Side-chain preferences of a nanobody modelled against RimM

The target was the ribosome maturation factor RimM from Pseudomonadota: MNVPDDLVELGRIGEPYGLKGWINVLPSSEEPDVLLKSKQWWVSRLPSSEGAVVRRAAQPKFEDLVFEPFRVLQSKPHSSRIVAHLEGIEQPELAAQFKGRRVYVSRARFPAPAEGEYYWVDLVGCRVTNLEGRVLGTVTQVVDHGAHPILSVKSDAEQEMLIPFVAAYVVNVDTQAKQIQADWQEDY

The starting binder was a nanobody: AVQLQASGGGFVQPGGSLRLSCAASGFTVVLYKIGWFRQAPGKEREFVSYISSLSGRTYYADSVKGRFTISRDNSKNTVYLQMNSLRAEDTATYYCAKRNGMLVSPDGDNYGYWGQGTQVTVSS

Structure prediction before any mutation:
């Protein structure tokens, strides 16, 4: 099975849950809806060979990982986590071998956004320019401050700007071109 | 159909307490960030508090921190706002709202569904 080139990391596998091979999943986002609605997860692991030096790094590089598809038979919220039953994982000893592995969903499988709505993962990496055409920087994260989201934009000088993601400041969003135009001045 | 029903408002003297309820139908509250907002006449709507999905981490506006407590009862699919040590400036219509998962929009607040408001009046 070909590994999609659009995988988004959405969680990490914890301890086995119960005696029938269910797993605990700690979501990487506070909004776990895509995980719970997805019927197919991709699970990463390190290659089995000892020649891989990825264990020396604090975090293995994405290109060094092996991705395996699993059909999700059932998933549900439980306490502060998700519990899931993946096809083929039927006993706790096998579930335990998955501890620490990361869970991904193909971006193409996300529900289509409504007009004028954007997945925050699509905003990360967008180049931000102002109305005069000056490059302000690149979105590194979307931060939720309660009333509205805020784009954290990092300039080439490594300075951080916080731009509210509201129509008063965000004029145009093109996630295909990875471009955002904002009514913003870096000396404000 | 997604619905949020805010209730529990009323009249209270300064220093008093009220508990607001936000009962949800059409979705499971534990999966979403649920926020409380308020709006006094002639003023813009302001953020009060929210509770995060699953983990239940809570956040408060500085104006209410230490006096208000947001909580969630998953068995009743309901979020609460316990308001203590109420002041005259807490007088407002209070609204609860559901955030739309991983989706954001530049068109106003990014809470896609809003309940009807409940009036809180704090006066001597």
């Amino acid at each position: 099975m070909n590994v999609p080139d659009d995988l988004v990391e959405l969680g990490r596998i914890g301890e086995p849950y119960g005696l029938k091979g269910w797993i605990n999943v700690l979501p990487s986002s506070e909004e776990p809806d895509v995980l719970l609605k997805s019927k197919q997860w991709w699970v990463s692991r390190l290659p089995s060979s000892e020649g891989a030096v990825v264990r020396r790094a604090a975090q293995p590089k994405f290109e060094d990982l092996v991705f395996e598809p699993f059909r999700v038979l059932q998933s549900k919220p439980h306490s502060s986590r998700i519990v899931a039953h993946l096809e083929g994982i039927e006993q706790p000893e096998l579930a335990a071998q998955f501890k620490g592995r990361r869970v991904y969903v193909s971006r193409a499988r996300f529900p289509a956004p409504a007009e004028g709505e954007y997945y925050w993962v699509d905003l990360v990496g967008c180049r931000v320019t102002n109305l005069e055409g000056r490059v302000l920087g690149t979105v590194t994260q979307v931060v939720d401050h309660g009333a509205h989201p805020i784009l954290s934009v990092k300039s080439d000088a490594e300075q951080e700007m916080l731009i509210p993601f509201v129509a008063a400041y965000v004029v145009n969003v093109d996630t295909q071109a990875k471009q955002i135009q904002a009514d913003w001045q870096e000396d404000y | 159909a997604v619905q949020l029903q805010a209730s529990g408002g009323g009249f209270v003297q300064p220093g008093g307490s009220l508990r607001l309820s936000c009962a949800a139908s059409g979705f499971t509250v534990v999966l979403y960030k649920i926020g409380w907002f308020r709006q006094a006449p002639g003023k813009e709507r302001e953020f009060v508090s929210y509770i995060s999905s699953l983990s239940g981490r809570t956040y408060y506006a500085d104006s209410v921190k230490g006096r208000f407590t947001i909580s969630r009862d998953n068995s009743k699919n309901t979020v609460y706002l316990q308001m203590n040590s109420l002041r005259a400036e807490d007088t407002a219509t209070y609204y609860c709202a559901k955030r739309n998962g991983m989706l954001v929009s530049p068109d106003g607040d990014n809470y896609g569904y809003w309940g009807q408001g409940t009036q809180v009046t704090v006066s001597s």

The site combined acidic target residues, including Glu30, Asp33, Glu117 and Asp144, with nonpolar surfaces around Leu10, Phe110, Pro149 and Phe165. All three of the binder's complementarity-determining regions (CDRs) reached it, and CDR3 paired with the target backbone at Tyr118 and Trp120. Residues are numbered sequentially along each chain, not by an antibody scheme. All structures and outcomes were computed rather than measured, and are at best plausible estimates.

Each trial was built on and compared with the best design so far, called the reference. The first combined M102I and L103H in CDR3. Binder Met102 had lain among target Leu10, Val34, Phe110, Tyr119 and Trp120, and binder Leu103 against target Pro113, Glu117, Tyr118 and Tyr119. The pair was predicted to be highly unfavorable. No reliable pose emerged, and neither swap could be blamed individually.

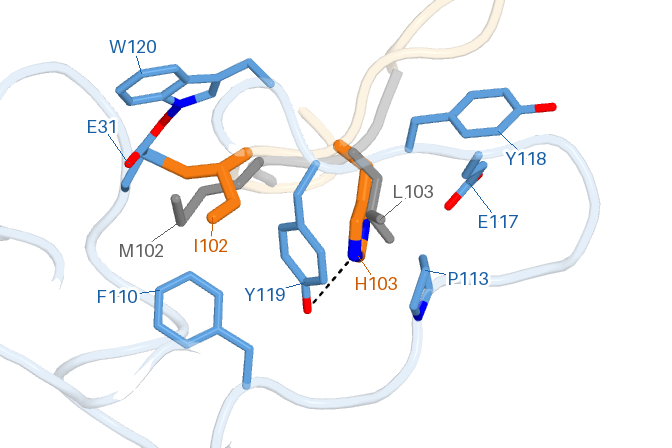
M102I and L103H near target Phe110, Glu117 and Tyr119, with old side chains gray, new ones orange and target residues blue. In every panel, a dashed line is a polar contact in that particular model; some don't hold up in repeat predictions, and the text doesn't count them.

Y32R replaced a CDR1 tyrosine that had touched and hydrogen-bonded to target Asp33. Predicted binding deteriorated. The variant could not be placed with confidence, so the cause remained unclear, but offering a positive charge to a nearby acid was apparently not enough.

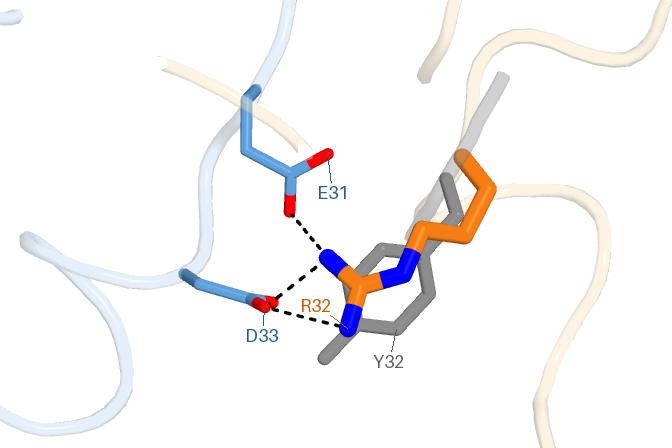
Y32R beside target Glu31 and Asp33.

S55D altered a CDR2 serine that had only grazed target Ser80. Predicted affinity was neither gained nor lost, and the swap was not kept. The aspartate found no lasting partner, suggesting a peripheral position, although several neighboring contacts shifted.

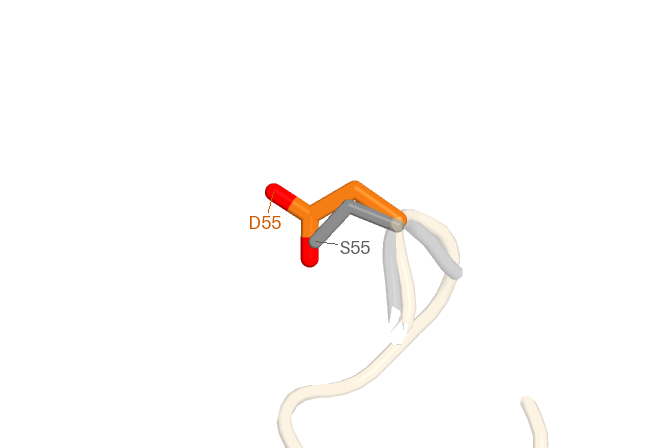
S55D, with the old binder laid onto the new pose and no target residue close enough to draw.

L31W enlarged a CDR1 leucine that had rested on target Leu36 and Pro77. The variant was expected to bind less tightly. Its pose was uncertain, so crowding by the bulky indole ring was only a possible explanation.

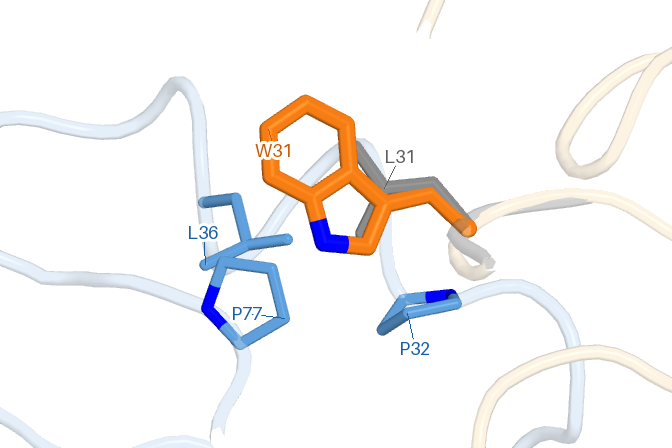
L31W laid onto the earlier pose, near target Pro32, Leu36 and Pro77.

S105I replaced a CDR3 serine that had hydrogen-bonded to the backbone of target Gly116. The computed consequence was weakened binding. No dependable pose was available, but isoleucine lacks a hydroxyl, and loss of that bond was a plausible cause.

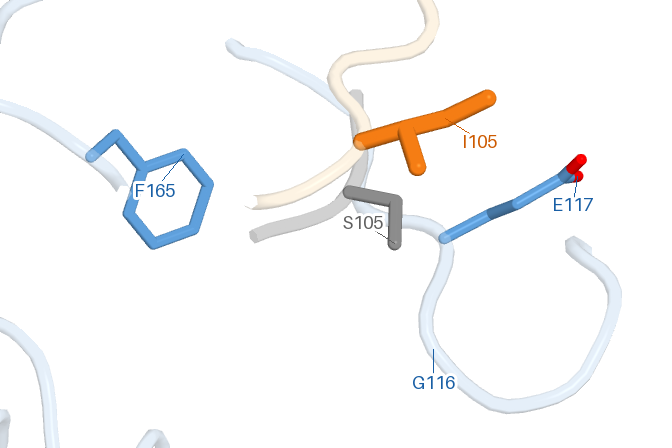
S105I near target Gly116, Glu117 and Phe165.

L54R in CDR2 and G108R in CDR3 were tried together. Binder Leu54 had touched target Pro27, Pro32, Pro77 and Ser80, whereas binder Gly108 had no consistent partner. The prediction was favorable, and this variant became the reference. Arg54 hydrogen-bonded to the backbone of target Pro27, while Arg108 bonded to the backbone of target Glu115 and formed a salt bridge with target Glu117. Long, positive hydrogen-bond donors probably suited this acidic site, though their separate contributions were unknown.

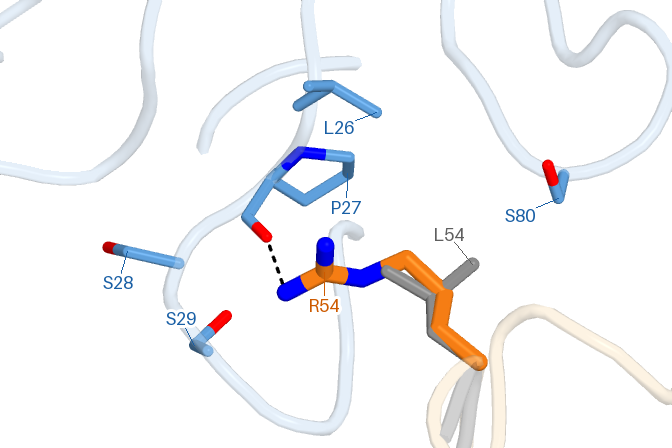
L54R near target Leu26, Pro27 and Ser80, with the old binder laid onto the new pose.

L103F introduced an aromatic ring where the CDR3 leucine had touched target Pro113, Glu117 and Tyr119. Modelled binding deteriorated. Phenylalanine kept those partners, but neighboring binder Met102 lost its packing against target Trp120, suggesting that the ring disturbed the seating of the loop.

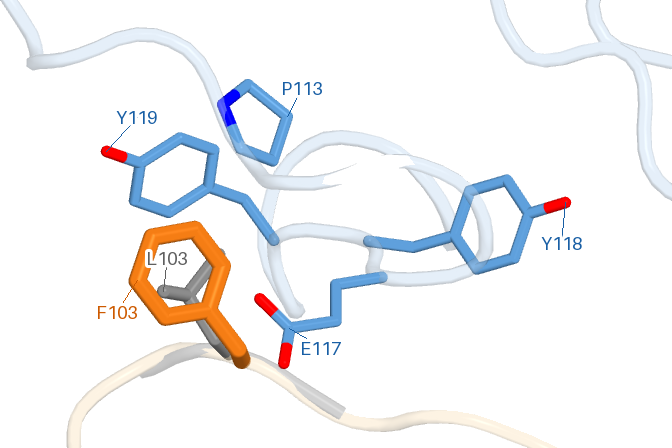
L103F among target Pro113, Glu117, Tyr118 and Tyr119.

L103I exchanged the same leucine, with the same partners, for its isomer. Predicted affinity was essentially unchanged, and leucine stayed. Isoleucine reproduced the contacts, so a medium-sized aliphatic side chain seemed sufficient with either branching pattern.

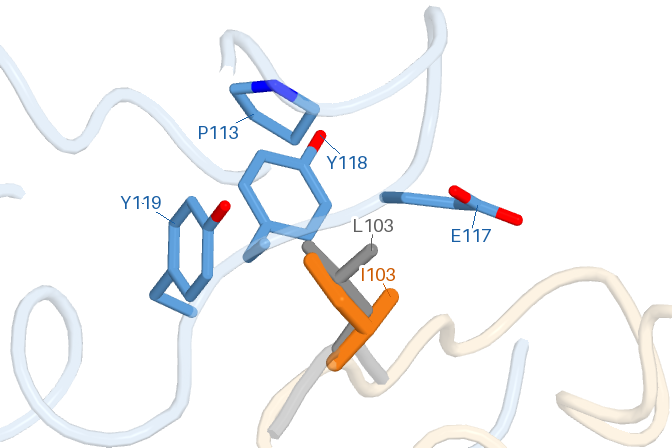
L103I among target Pro113, Glu117, Tyr118 and Tyr119.

S53K in CDR2 accompanied V104Y in CDR3. Binder Ser53 had touched target Glu30, while binder Val104 had lain on target Pro149 and Phe165 and paired with the backbone of target Tyr118. The swaps were expected to leave the nanobody binding less tightly. Lys53 bonded to the backbone of target Ser29, and Tyr104 kept the valine's contacts while also reaching target Trp120, Val142 and Asp144. These added contacts did not explain the decline, and neither swap was tried alone.

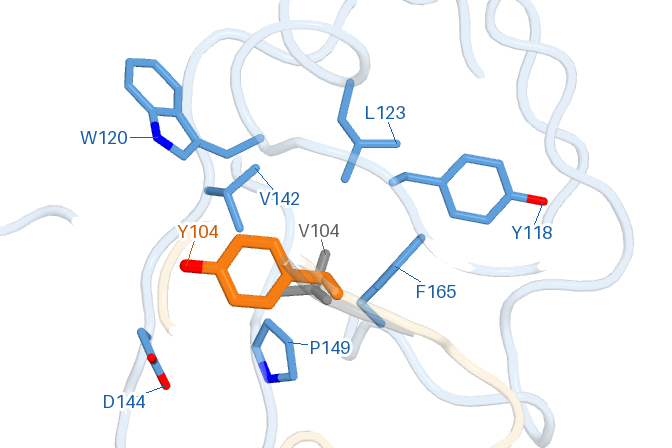
V104Y near target Trp120, Val142, Asp144, Pro149 and Phe165.

K33R changed a CDR1 lysine that formed a salt bridge with target Asp144 in the reference. The predicted consequence was greatly strengthened binding, and the swap was carried forward. Arg33 formed salt bridges with both target Glu30 and Asp144 and hydrogen-bonded to the latter's backbone. Binder Tyr50 meanwhile moved its hydrogen bond from the backbone of target Asp144 to that of His145. The broad guanidinium group probably spanned the two acids better than lysine's single amine could.

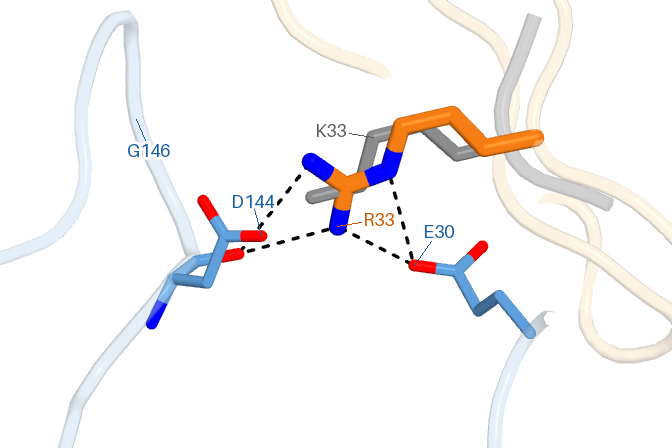
K33R with target Glu30, Asp144 and Gly146.

G101R added a side chain to a CDR3 glycine that had scarcely reached target Glu30, Glu31 and Trp120. The prediction was unfavorable. Arg101 leaned on target Glu30 without forming a salt bridge, and hydrogen bonds from binder Ser53 to target Glu30 and from binder Asn110 to target Glu117 disappeared. The loop may have depended on glycine's small size or flexibility.

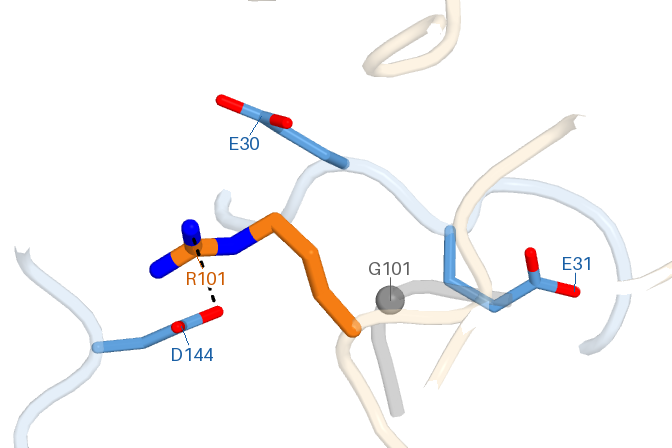
G101R near target Glu30, Glu31 and Asp144.

L103D placed an acid where the CDR3 leucine now lay against target Glu117, Tyr118 and Tyr119. Computed binding deteriorated sharply. Asp103 sat close to the negative charge of target Glu117, which also lost its hydrogen bond with binder Asn110. Repulsion probably compounded the loss of nonpolar surface, consistent with the tolerance of isoleucine here.

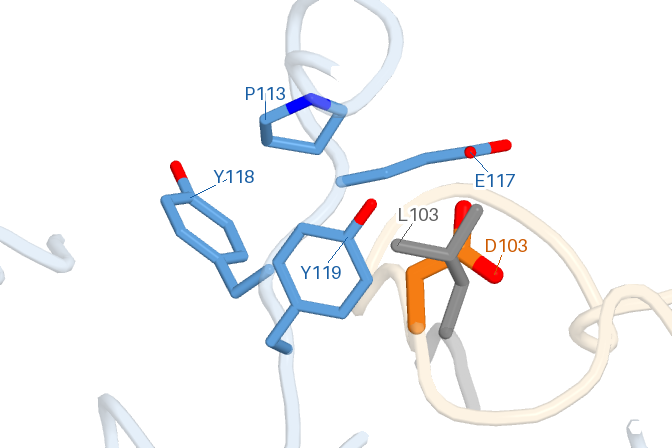
L103D among target Pro113, Glu117, Tyr118 and Tyr119.

M102F replaced the CDR3 methionine, which had nestled against target Leu10, Glu31, Phe110 and Tyr119. Predicted affinity fell as a result. Phenylalanine kept the backbone bond with target Trp120 and most of the packing, exchanging target Glu31 for Ser29, but binder Asn110 again lost its bond to target Glu117. A rigid ring may have fitted this pocket less well than a flexible chain.

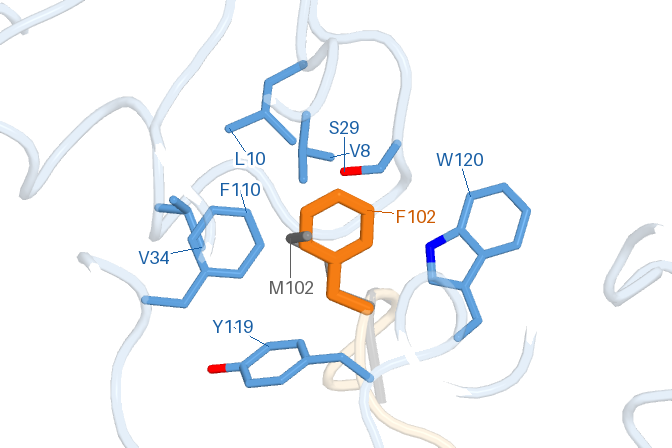
M102F near target Leu10, Ser29, Phe110, Tyr119 and Trp120.

R99K shortened a CDR3 residue that had formed a salt bridge with target Asp144. The variant was expected to bind more tightly and became the reference. Lys99 kept that bridge, while binder Arg108 lost its own to target Glu117, so the contacts did not account for the gain. Conceivably, the smaller group shared Asp144 more easily with binder Arg33.

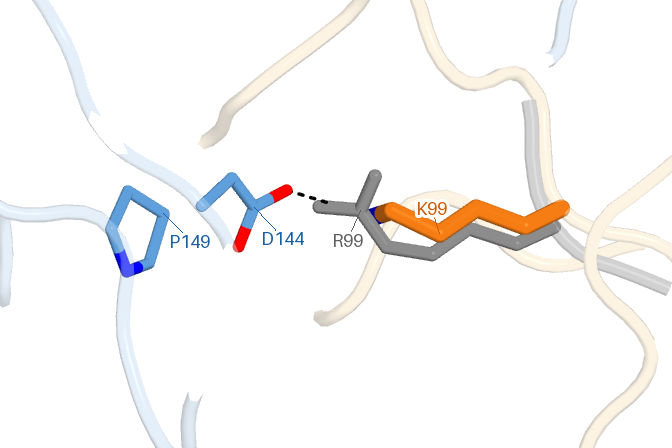
R99K beside target Asp144 and Pro149.

R33S truncated the CDR1 arginine, which had paired with target Glu30 and bonded to the backbone of target Asp144. The modelled consequence was weakened binding. Serine made no persistent contact, and binder Tyr50 and Ser53 lost hydrogen bonds to target His145 and Glu30, respectively. Arginine thus appeared to support neighboring contacts as well as its own.

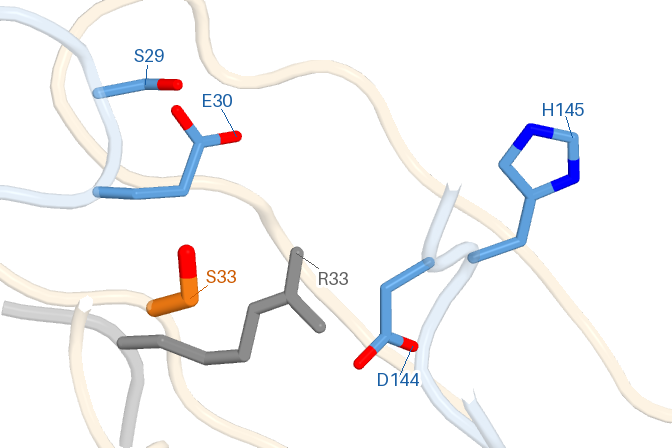
R33S near target Glu30, Asp144 and His145.

The best design overall carried K33R, L54R, R99K and G108R. Its interface was modelled with confidence, and it was predicted to bind far better than the starting nanobody.

Its sequence was: AVQLQASGGGFVQPGGSLRLSCAASGFTVVLYRIGWFRQAPGKEREFVSYISSRSGRTYYADSVKGRFTISRDNSKNTVYLQMNSLRAEDTATYYCAKKNGMLVSPDRDNYGYWGQGTQVTVSS

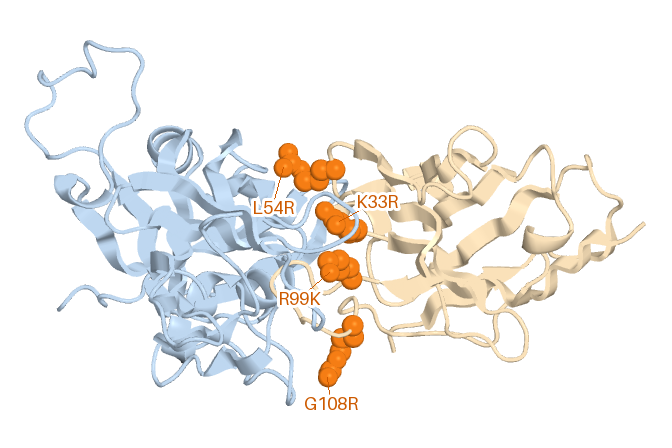
The final complex, with the target pale blue, the binder pale orange and side chains that differ from the start as orange spheres.

Taken together, the predictions favored precisely placed positive charge: arginine at binder position 33, between target Glu30 and Asp144, and lysine at 99 beside Asp144. Arginines at binder positions 54 and 108, both bonding to target backbone, were favored as a pair. In CDR3, binder Met102, Val104 and the unvaried Pro106 combined backbone pairing with nonpolar packing, and the preferred loop kept flexible methionine at 102, leucine or isoleucine at 103, and small, polar serine at 105.

The predictions argued against arginine at binder positions 32 and 101, serine at 33, aromatic bulk at 31, 102 and 103, isoleucine at 105, and the combination of S53K with V104Y. Among single swaps, the one they disfavored most was an acid at binder position 103, facing target Glu117.